A lysine sits at the end of a long loop, just where the chain enters a strand, in a type II toxin-antitoxin system PemK/MazF family toxin from Methanosarcinaceae. This protein was the target for a series of antibody Fv variants. Every structure and binding outcome here was predicted by computer rather than measured.

Target sequence: MPPRYKKGDVVVLPFPYTDMTASKTRPVLVVAHPRGTNVIVSQITSQQARKDEYAVSLTKEDFAEGSLPRASFVKANMIMTLAEDMILTKTGVVDKDKMKDIENKLVRIFTQ

Starting antibody: VH: QITLKESGPTLVKPTQTLTLTCTFSGFPLDDVVAMDSWIRQPPGKALEWLASIDYRDTKSYNPSLKSRLTVTKDTSKNQVVLTMTNMDPVDTATYYCARSELMDPFYWGQGTLVTVSS VL: DIQMTQSPSSLSTSVGDRVTITCRASQDISYDLAWYQQKPGKAPKLLIYDANILQSGVASRFSGSGSGTDFTFTISSLQPEDVATYFCQQDYTAPHTFGQGTKLEIK

Predicted starting complex, target first:
Amino acid sequence: MPPRYKKGDVVVLPFPYTDMTASKTRPVLVVAHPRGTNVIVSQITSQQARKDEYAVSLTKEDFAEGSLPRASFVKANMIMTLAEDMILTKTGVVDKDKMKDIENKLVRIFTQ
Amino acid sequence: QITLKESGPTLVKPTQTLTLTCTFSGFPLDDVVAMDSWIRQPPGKALEWLASIDYRDTKSYNPSLKSRLTVTKDTSKNQVVLTMTNMDPVDTATYYCARSELMDPFYWGQGTLVTVSS
Amino acid sequence: DIQMTQSPSSLSTSVGDRVTITCRASQDISYDLAWYQQKPGKAPKLLIYDANILQSGVASRFSGSGSGTDFTFTISSLQPEDVATYFCQQDYTAPHTFGQGTKLEIK
Repeated sequence: MPPRYKKGDVVVLPFPYTDMTASKTRPVLVVAHPRGTNVIVSQITSQQARKDEYAVSLTKEDFAEGSLPRASFVKANMIMTLAEDMILTKTGVVDKDKMKDIENKLVRIFTQ
Repeated sequence: QITLKESGPTLVKPTQTLTLTCTFSGFPLDDVVAMDSWIRQPPGKALEWLASIDYRDTKSYNPSLKSRLTVTKDTSKNQVVLTMTNMDPVDTATYYCARSELMDPFYWGQGTLVTVSS
Repeated sequence: DIQMTQSPSSLSTSVGDRVTITCRASQDISYDLAWYQQKPGKAPKLLIYDANILQSGVASRFSGSGSGTDFTFTISSLQPEDVATYFCQQDYTAPHTFGQGTKLEIK
């Protein structure tokens, strides 16, 4: 069965992330889809609270498809595994060059 | 540019059912990741959230009022509708609709005053 | 329900002064807090969302900070047009409760 979501997809989840009764939603980036029904995601935020070596800028020019309403950051170090069924919808796809930047941060995180 | 406008009766008798309509203009209702809400404010008092409906048609209600509230959406008319049963004079308030899009804060309508009296 | 406790309930100060209003949530609401300005007879006007993000078109003298349960709203230099009631709102979970408001006046 082909996966419904793949690396590079920007998808919307309930927030707090495991609470389907939550009144708010947040975008996340799919960074991997291992075999099965789970995805691995990195958080997306519009907040620039401080310098963060794991944050990667994400602006509308970085999307191959769709967009987010405002300039954002992928927090490559804020990783979680979620059931695919928690995903409410897809709102965009990050382009290949930006995905390479994000993947480089992830490799650094897991190999340091 | 989004605009929201509340419409419905301004005077309701006790025990009657209030129906309020929020009409959206400036974009289609049905293809945006959004949540639409009804909020009221009694004169001189704090704002009180009543109900919400999101783009998936998922509804949530203020638990203290849940048995009296129904929220629905008509995407063909760009409308969100609130129904509140068994109105009482304590329900006199300005009723607002508001929209929150993905990552965006609420955009509010101008509000409509509903007076409940005999 | 999440209770939002706002203080002070009213504040009277002078043009040019720094104003600070606080909001405390009864449980952790992360950054899911908005600050509104409301003038008599008008709909609430959003100033700050997600605790610290300034809404487009809002003057830079307004700011917000905090996360979790303790939040602060600041006007760096009070202007005459800032006379209003200010309130916080959590949108972490339903019901989306509001603070009772702070009435701000000029001496």

Antibody residues are marked VH or VL, and numbering runs sequentially along each chain rather than following an antibody scheme. Each mutation was made on the best design up to that point, the current lead.

## VH V33F

The VH V33F mutation in CDR-H1 was predicted to weaken binding. It replaced a small branched side chain with a bulky aromatic ring. Neither this variant nor the starting antibody could be placed reliably on the target, so no contact explained the decline. Valine stayed.

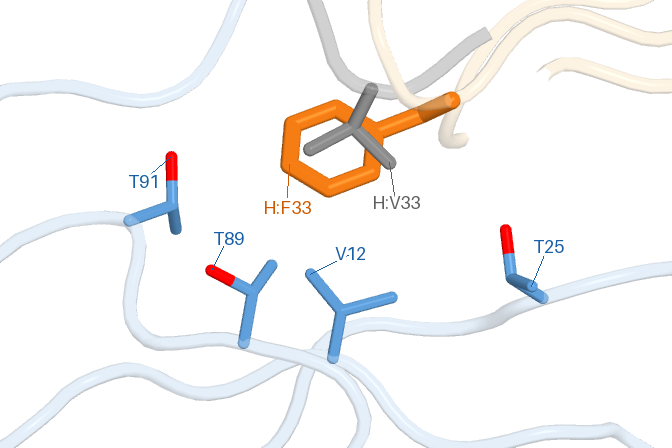
VH V33F near target Val12, Thr25 and Thr89, with the old side chain in gray, the new one in orange and target residues in blue. Throughout, dashed lines are the polar contacts of just the one model drawn; the text counts only contacts that most of the models share.

## VL T93R

VL T93R, in CDR-L3, was predicted to be harmless but brought no gain. With either the short threonine or the long, positively charged arginine, the binding geometry remained uncertain. The mutation was not kept.

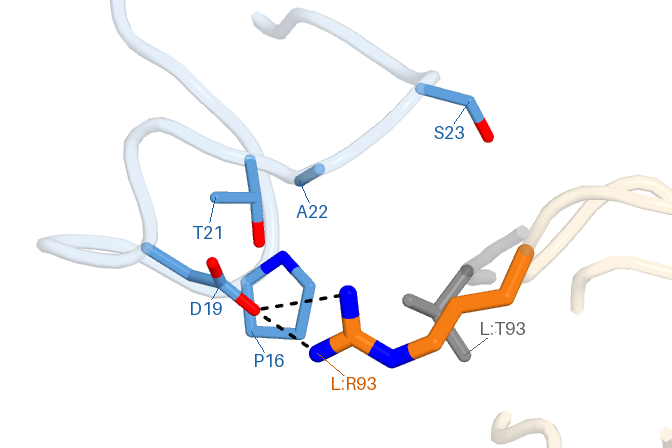
VL T93R with target Pro16, Asp19, Thr21, Ala22 and Ser23.

## VH L102Y

In CDR-H3, VH L102Y was inferior to the starting design by the score. Tyrosine added a rigid ring and a hydroxyl, but without a dependable model of the complex, neither could be blamed.

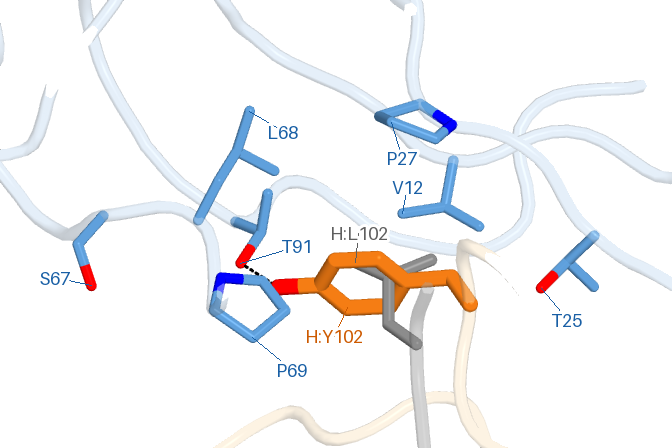
VH L102Y among target Val12, Thr25, Pro27, Leu68 and Pro69.

## VH L102I

VH L102I was predicted to diminish binding. Isoleucine preserved leucine's size and hydrophobicity while moving the branch closer to the backbone. That suggested a sensitivity to shape, although the contacts were unresolved.

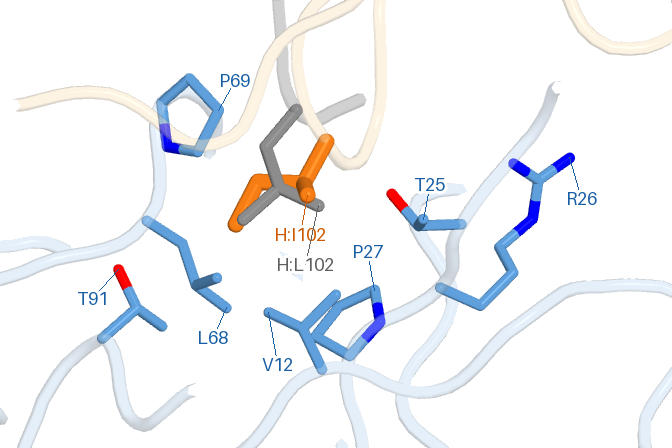
VH L102I beside target Val12, Thr25, Arg26 and Pro27.

## VH L102M

The VH L102M variant was inferior by the score. Flexible, unbranched methionine left the antibody's position on the target unsettled. Hydrophobicity alone seemed insufficient here, and leucine was retained.

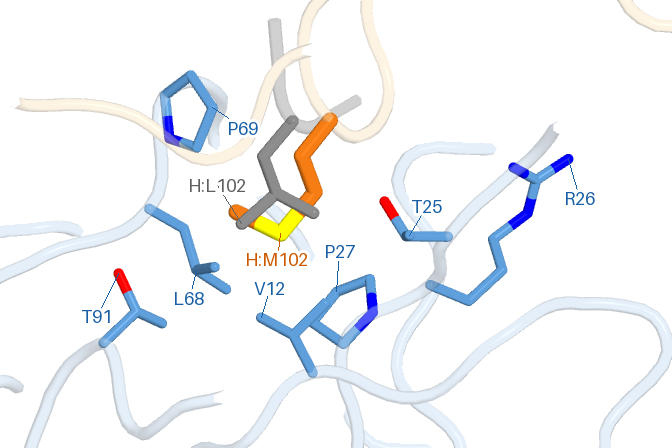
VH L102M with target Val12, Thr25, Arg26 and Pro27.

## VL D50K

Reversing a charge in CDR-L2 with VL D50K was predicted to be harmful. An acid may have suited the target better than a base at this position, but there was no trustworthy complex against which to check that idea. Aspartate stayed.

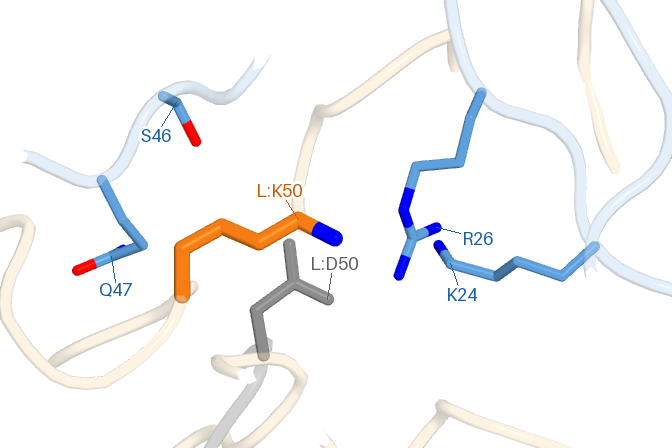
VL D50K near target Lys24, Arg26, Ser46 and Gln47.

## VH R56F

VH R56F, in CDR-H2, was predicted to weaken binding. Phenylalanine removed arginine's charge and side-chain hydrogen bond donors. The geometry was too uncertain to show whether those mattered, and the starting design remained the current lead.

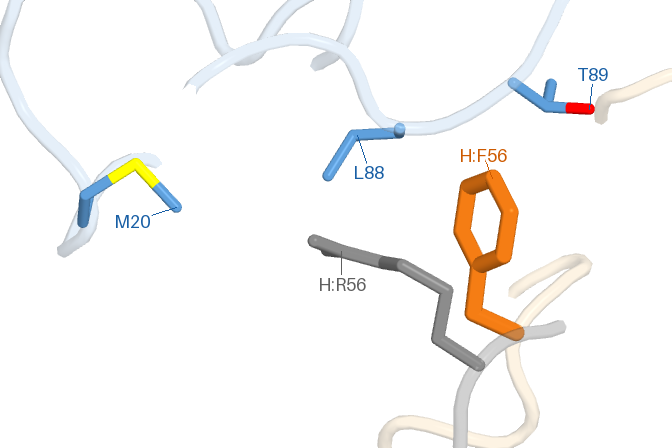
VH R56F alongside target Met20, Leu88 and Thr89.

## VH V33T

VH V33T was predicted to boost binding greatly, and it became the current lead. Where the valine version had no well-defined placement, VH Thr33 now rested against Thr25, in a strand of the target, and hydrogen bonded to it through its own backbone.

Threonine is nearly valine's shape, with a hydroxyl replacing one methyl. Since phenylalanine had fared worse than valine, this CDR-H1 position appeared to prefer something small and partly polar. The hydrogen bond came from the main chain, however, so it did not directly explain why the hydroxyl helped so much.

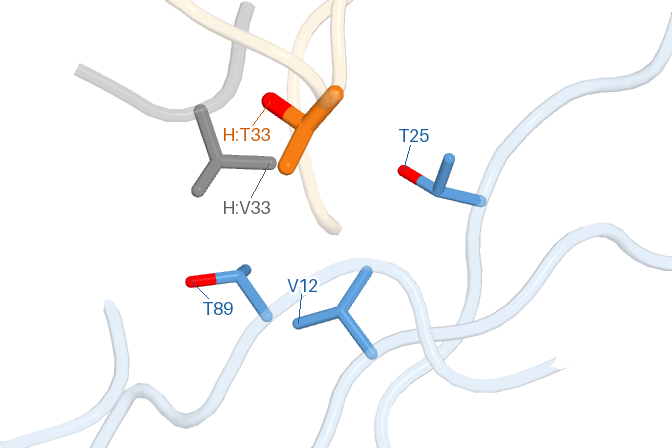
VH V33T with target Val12, Thr25 and Thr89.

## VH M35L

Added to that lead, VH M35L was predicted to strengthen binding and was carried forward. Both methionine and leucine at this CDR-H1 position lay against Ala22, Ser23 and Lys24 at the end of the target's loop. Elsewhere, VH Phe106 lost its contact with target Lys24.

The contacts therefore did not account for the gain. Leucine has fewer rotatable bonds than methionine and may have filled the same space at a lower cost in flexibility.

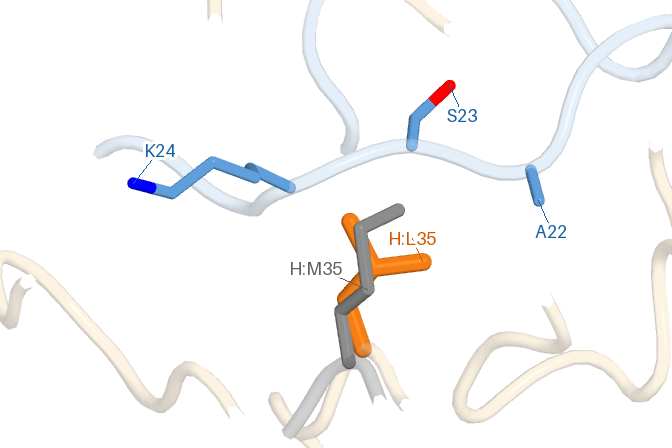
VH M35L beside target Ala22, Ser23 and Lys24.

## VH L35I

VH L35I was inferior to the current lead by the score. Isoleucine still touched target Ala22 and Ser23 but no longer reached Lys24. The hydrogen bonds from VH Ser100 and VH Asp104 to that lysine disappeared, as did one from VH Arg56 to the backbone of target Thr18. VH Thr33 gained a contact with target Val12.

Branching next to the backbone may have fitted the loop less well and shifted the neighboring interactions. Leucine stayed.

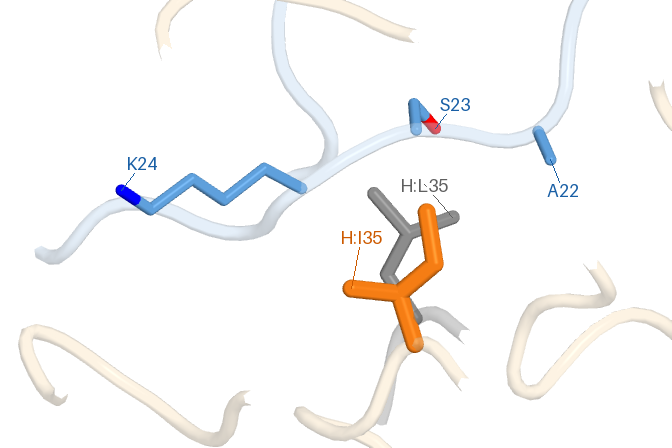
VH L35I with target Ala22, Ser23 and Lys24.

## VH D104E

Lengthening an acidic side chain in CDR-H3 with VH D104E left predicted binding about the same. Glutamate, like aspartate, formed a salt bridge with target Arg70 and used its backbone to hydrogen bond to target Lys24. The charge pair apparently tolerated an extra methylene. The current lead kept aspartate.

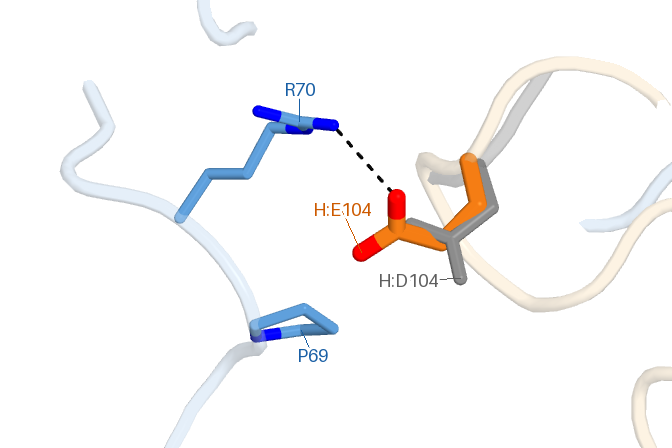
VH D104E near target Pro69 and Arg70.

## VH Y55G

VH Y55G, in CDR-H2, was predicted to be helpful and joined the current lead. Tyrosine had leaned on target Thr25 and Leu88, whereas glycine made no lasting contact. Its neighbor VH Arg56 now settled against Leu88. Hydrogen bonds were lost from VH Ser100 and VH Asp104 to target Lys24, and from VL Asp50 to target Ser46.

Removing the ring may have made room for the arginine, or glycine may have let the loop turn more comfortably. In either case, touching the target had not been enough to make a side chain worth keeping.

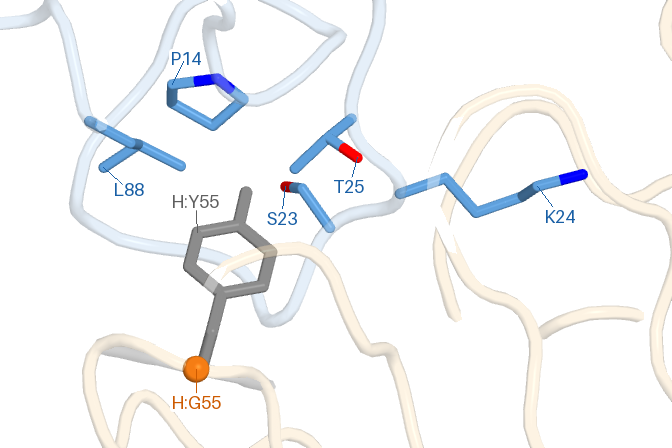
VH Y55G with target Pro14, Lys24, Thr25 and Leu88.

## VH L35F

VH L35F was predicted to diminish binding sharply and was dropped. Phenylalanine kept leucine's contacts with target Ala22, Ser23 and Lys24 and extended to Thr25. Meanwhile, VH Thr33 stopped packing against Thr25, and VH Asp54 lost both its contact with target Ala22 and its hydrogen bond to the Ser23 backbone.

New interactions did not compensate: VH Thr33 touched target Val12, VH Arg56 hydrogen bonded to the backbone of target Asp85, and VL Asp32 formed a salt bridge with target Lys24. The ring probably crowded its neighbors out of better positions.

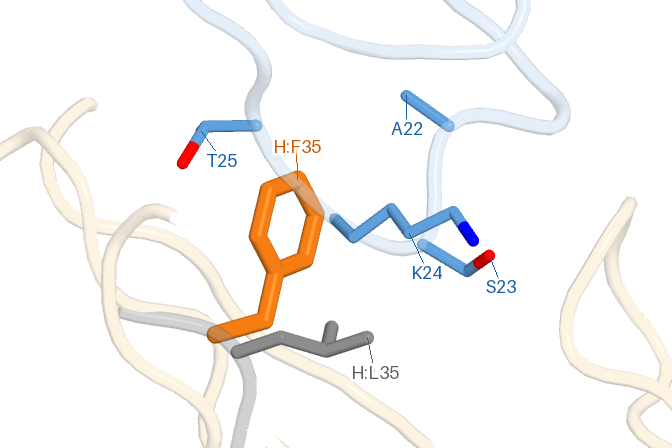
VH L35F beside target Ala22, Ser23, Lys24 and Thr25.

## VH M103Y

By the score, the CDR-H3 variant VH M103Y was far inferior. Methionine had nestled among target Pro27, Ser46, Leu68 and Pro69, with its backbone hydrogen bonded to Arg70. Tyrosine retained Pro27 and Ser46 and added a hydrogen bond to target Ser72, but gave up Leu68, Pro69 and the bond to Arg70.

A flexible chain could likely follow this largely nonpolar surface in a way that a flat ring could not. Methionine was retained.

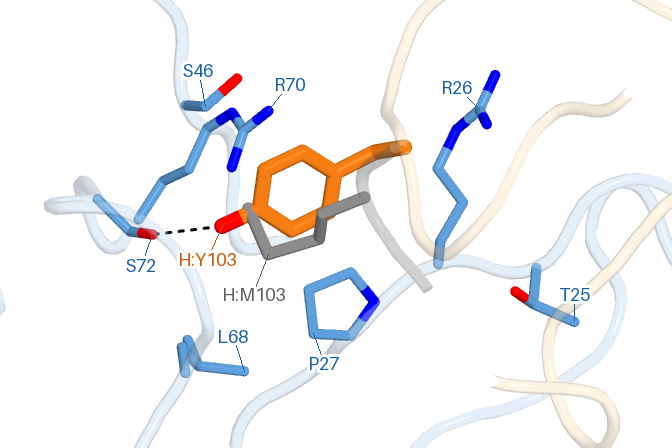
VH M103Y among target Pro27, Ser46, Leu68, Arg70 and Ser72.

## VL N52Q

VL N52Q, in CDR-L2, was predicted to be neutral. Asparagine had hydrogen bonded to target Gln47, while the longer glutamine simply lay against it. Hydrogen bonds returned from VH Ser100 and VH Asp104 to target Lys24 and from VL Asp50 to target Ser46. These changes may have offset one another or counted for little, and the mutation was not adopted.

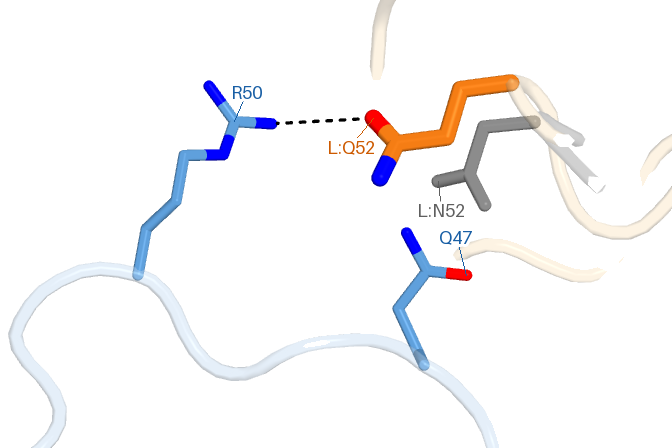
VL N52Q near target Gln47 and Arg50.

## VH T58I

The VH T58I variant was about level with the current lead by the score. Threonine in this CDR-H2 position had touched target Met20, Thr21 and Ala22, and isoleucine exchanged Met20 for Asp19. Either branched side chain seemed able to lie along the loop, with no evident need for the hydroxyl. Threonine stayed.

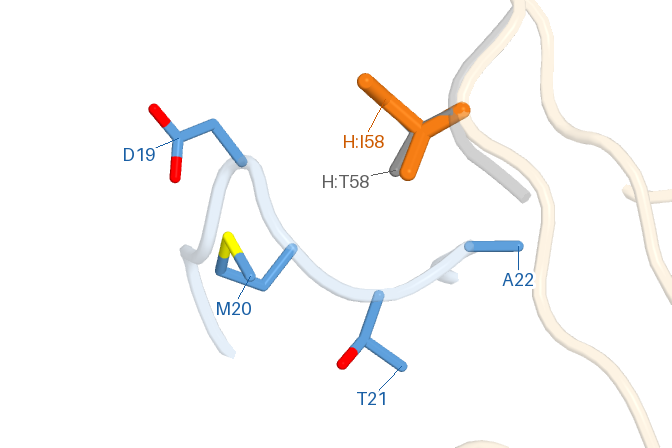
VH T58I alongside target Asp19, Met20, Thr21 and Ala22.

## VH L102I on a different background

Made on the current lead, VH L102I was again predicted to weaken binding and was set aside. Leucine had contacted target Val12, Thr25 and Arg26. Isoleucine held on to Val12 but traded the others for Pro27 and Pro69, while VL Tyr92 lost contact with target Phe15. Moving the branch appeared to steer the side chain away from the part of the strand that suited it.

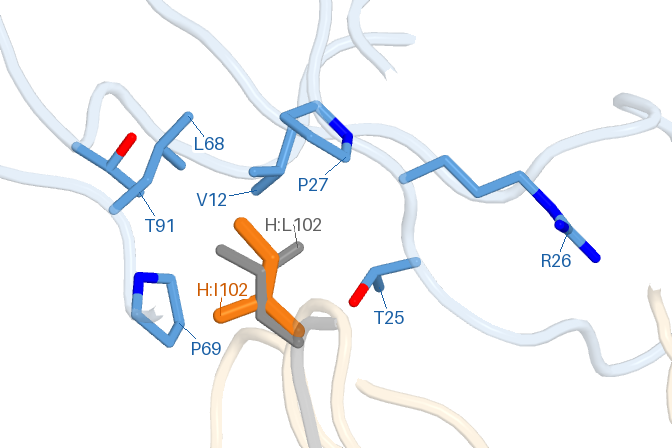
VH L102I with target Val12, Thr25, Arg26, Pro27 and Pro69.

## What the predictions favored

The best design combined VH V33T, M35L and Y55G with an unchanged VL. It was far superior to the start by the score, and its interface was modelled with confidence.

Final antibody: VH: QITLKESGPTLVKPTQTLTLTCTFSGFPLDDVTALDSWIRQPPGKALEWLASIDGRDTKSYNPSLKSRLTVTKDTSKNQVVLTMTNMDPVDTATYYCARSELMDPFYWGQGTLVTVSS VL: DIQMTQSPSSLSTSVGDRVTITCRASQDISYDLAWYQQKPGKAPKLLIYDANILQSGVASRFSGSGSGTDFTFTISSLQPEDVATYFCQQDYTAPHTFGQGTKLEIK

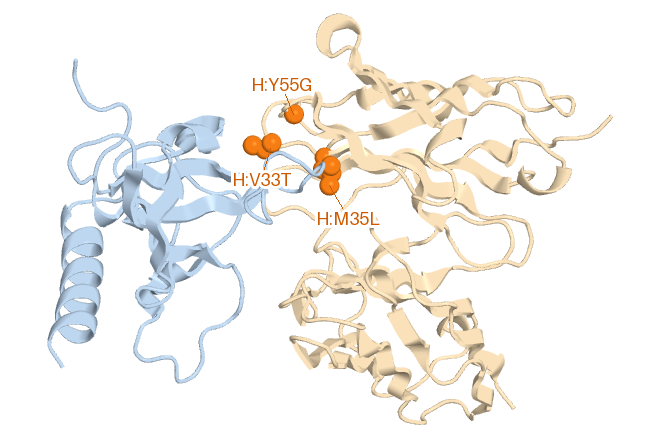
The final complex, with the target in pale blue, the antibody in pale orange and the side chains that differ from the start as orange spheres.

The predictions favored a close fit along the target from Ala22 to Pro27. That meant a small, polar threonine at VH 33 against Thr25, leucine at VH 35 against the loop's end, and leucine at VH 102 against the strands. A flexible methionine at VH 103 bridged target Pro27 to Leu68 and Pro69. In CDR-H2, glycine was preferred to tyrosine at VH 55, between VH Asp54 and VH Arg56, both of which hydrogen bonded to the target's backbone.

Around this center, acids met the target's basic residues: VL Asp91 paired with Lys24, VL Asp32 with Arg26, and VH Asp104 with Arg70. VL Tyr92 covered target Phe15 and Pro16. Of these antibody positions only VH 104 was varied, and either acid served. VH 58 and VL 52 also tolerated the related side chains tried.

The predictions argued most strongly against aromatic rings at VH 35 and 103, and also against isoleucine at VH 35 or 102. With less structural support, they disfavored phenylalanine at VH 33 or 56, tyrosine or methionine at VH 102, and lysine at VL 50. At the center of this site, modest side chains of matching shape were predicted to bind better than bulkier ones.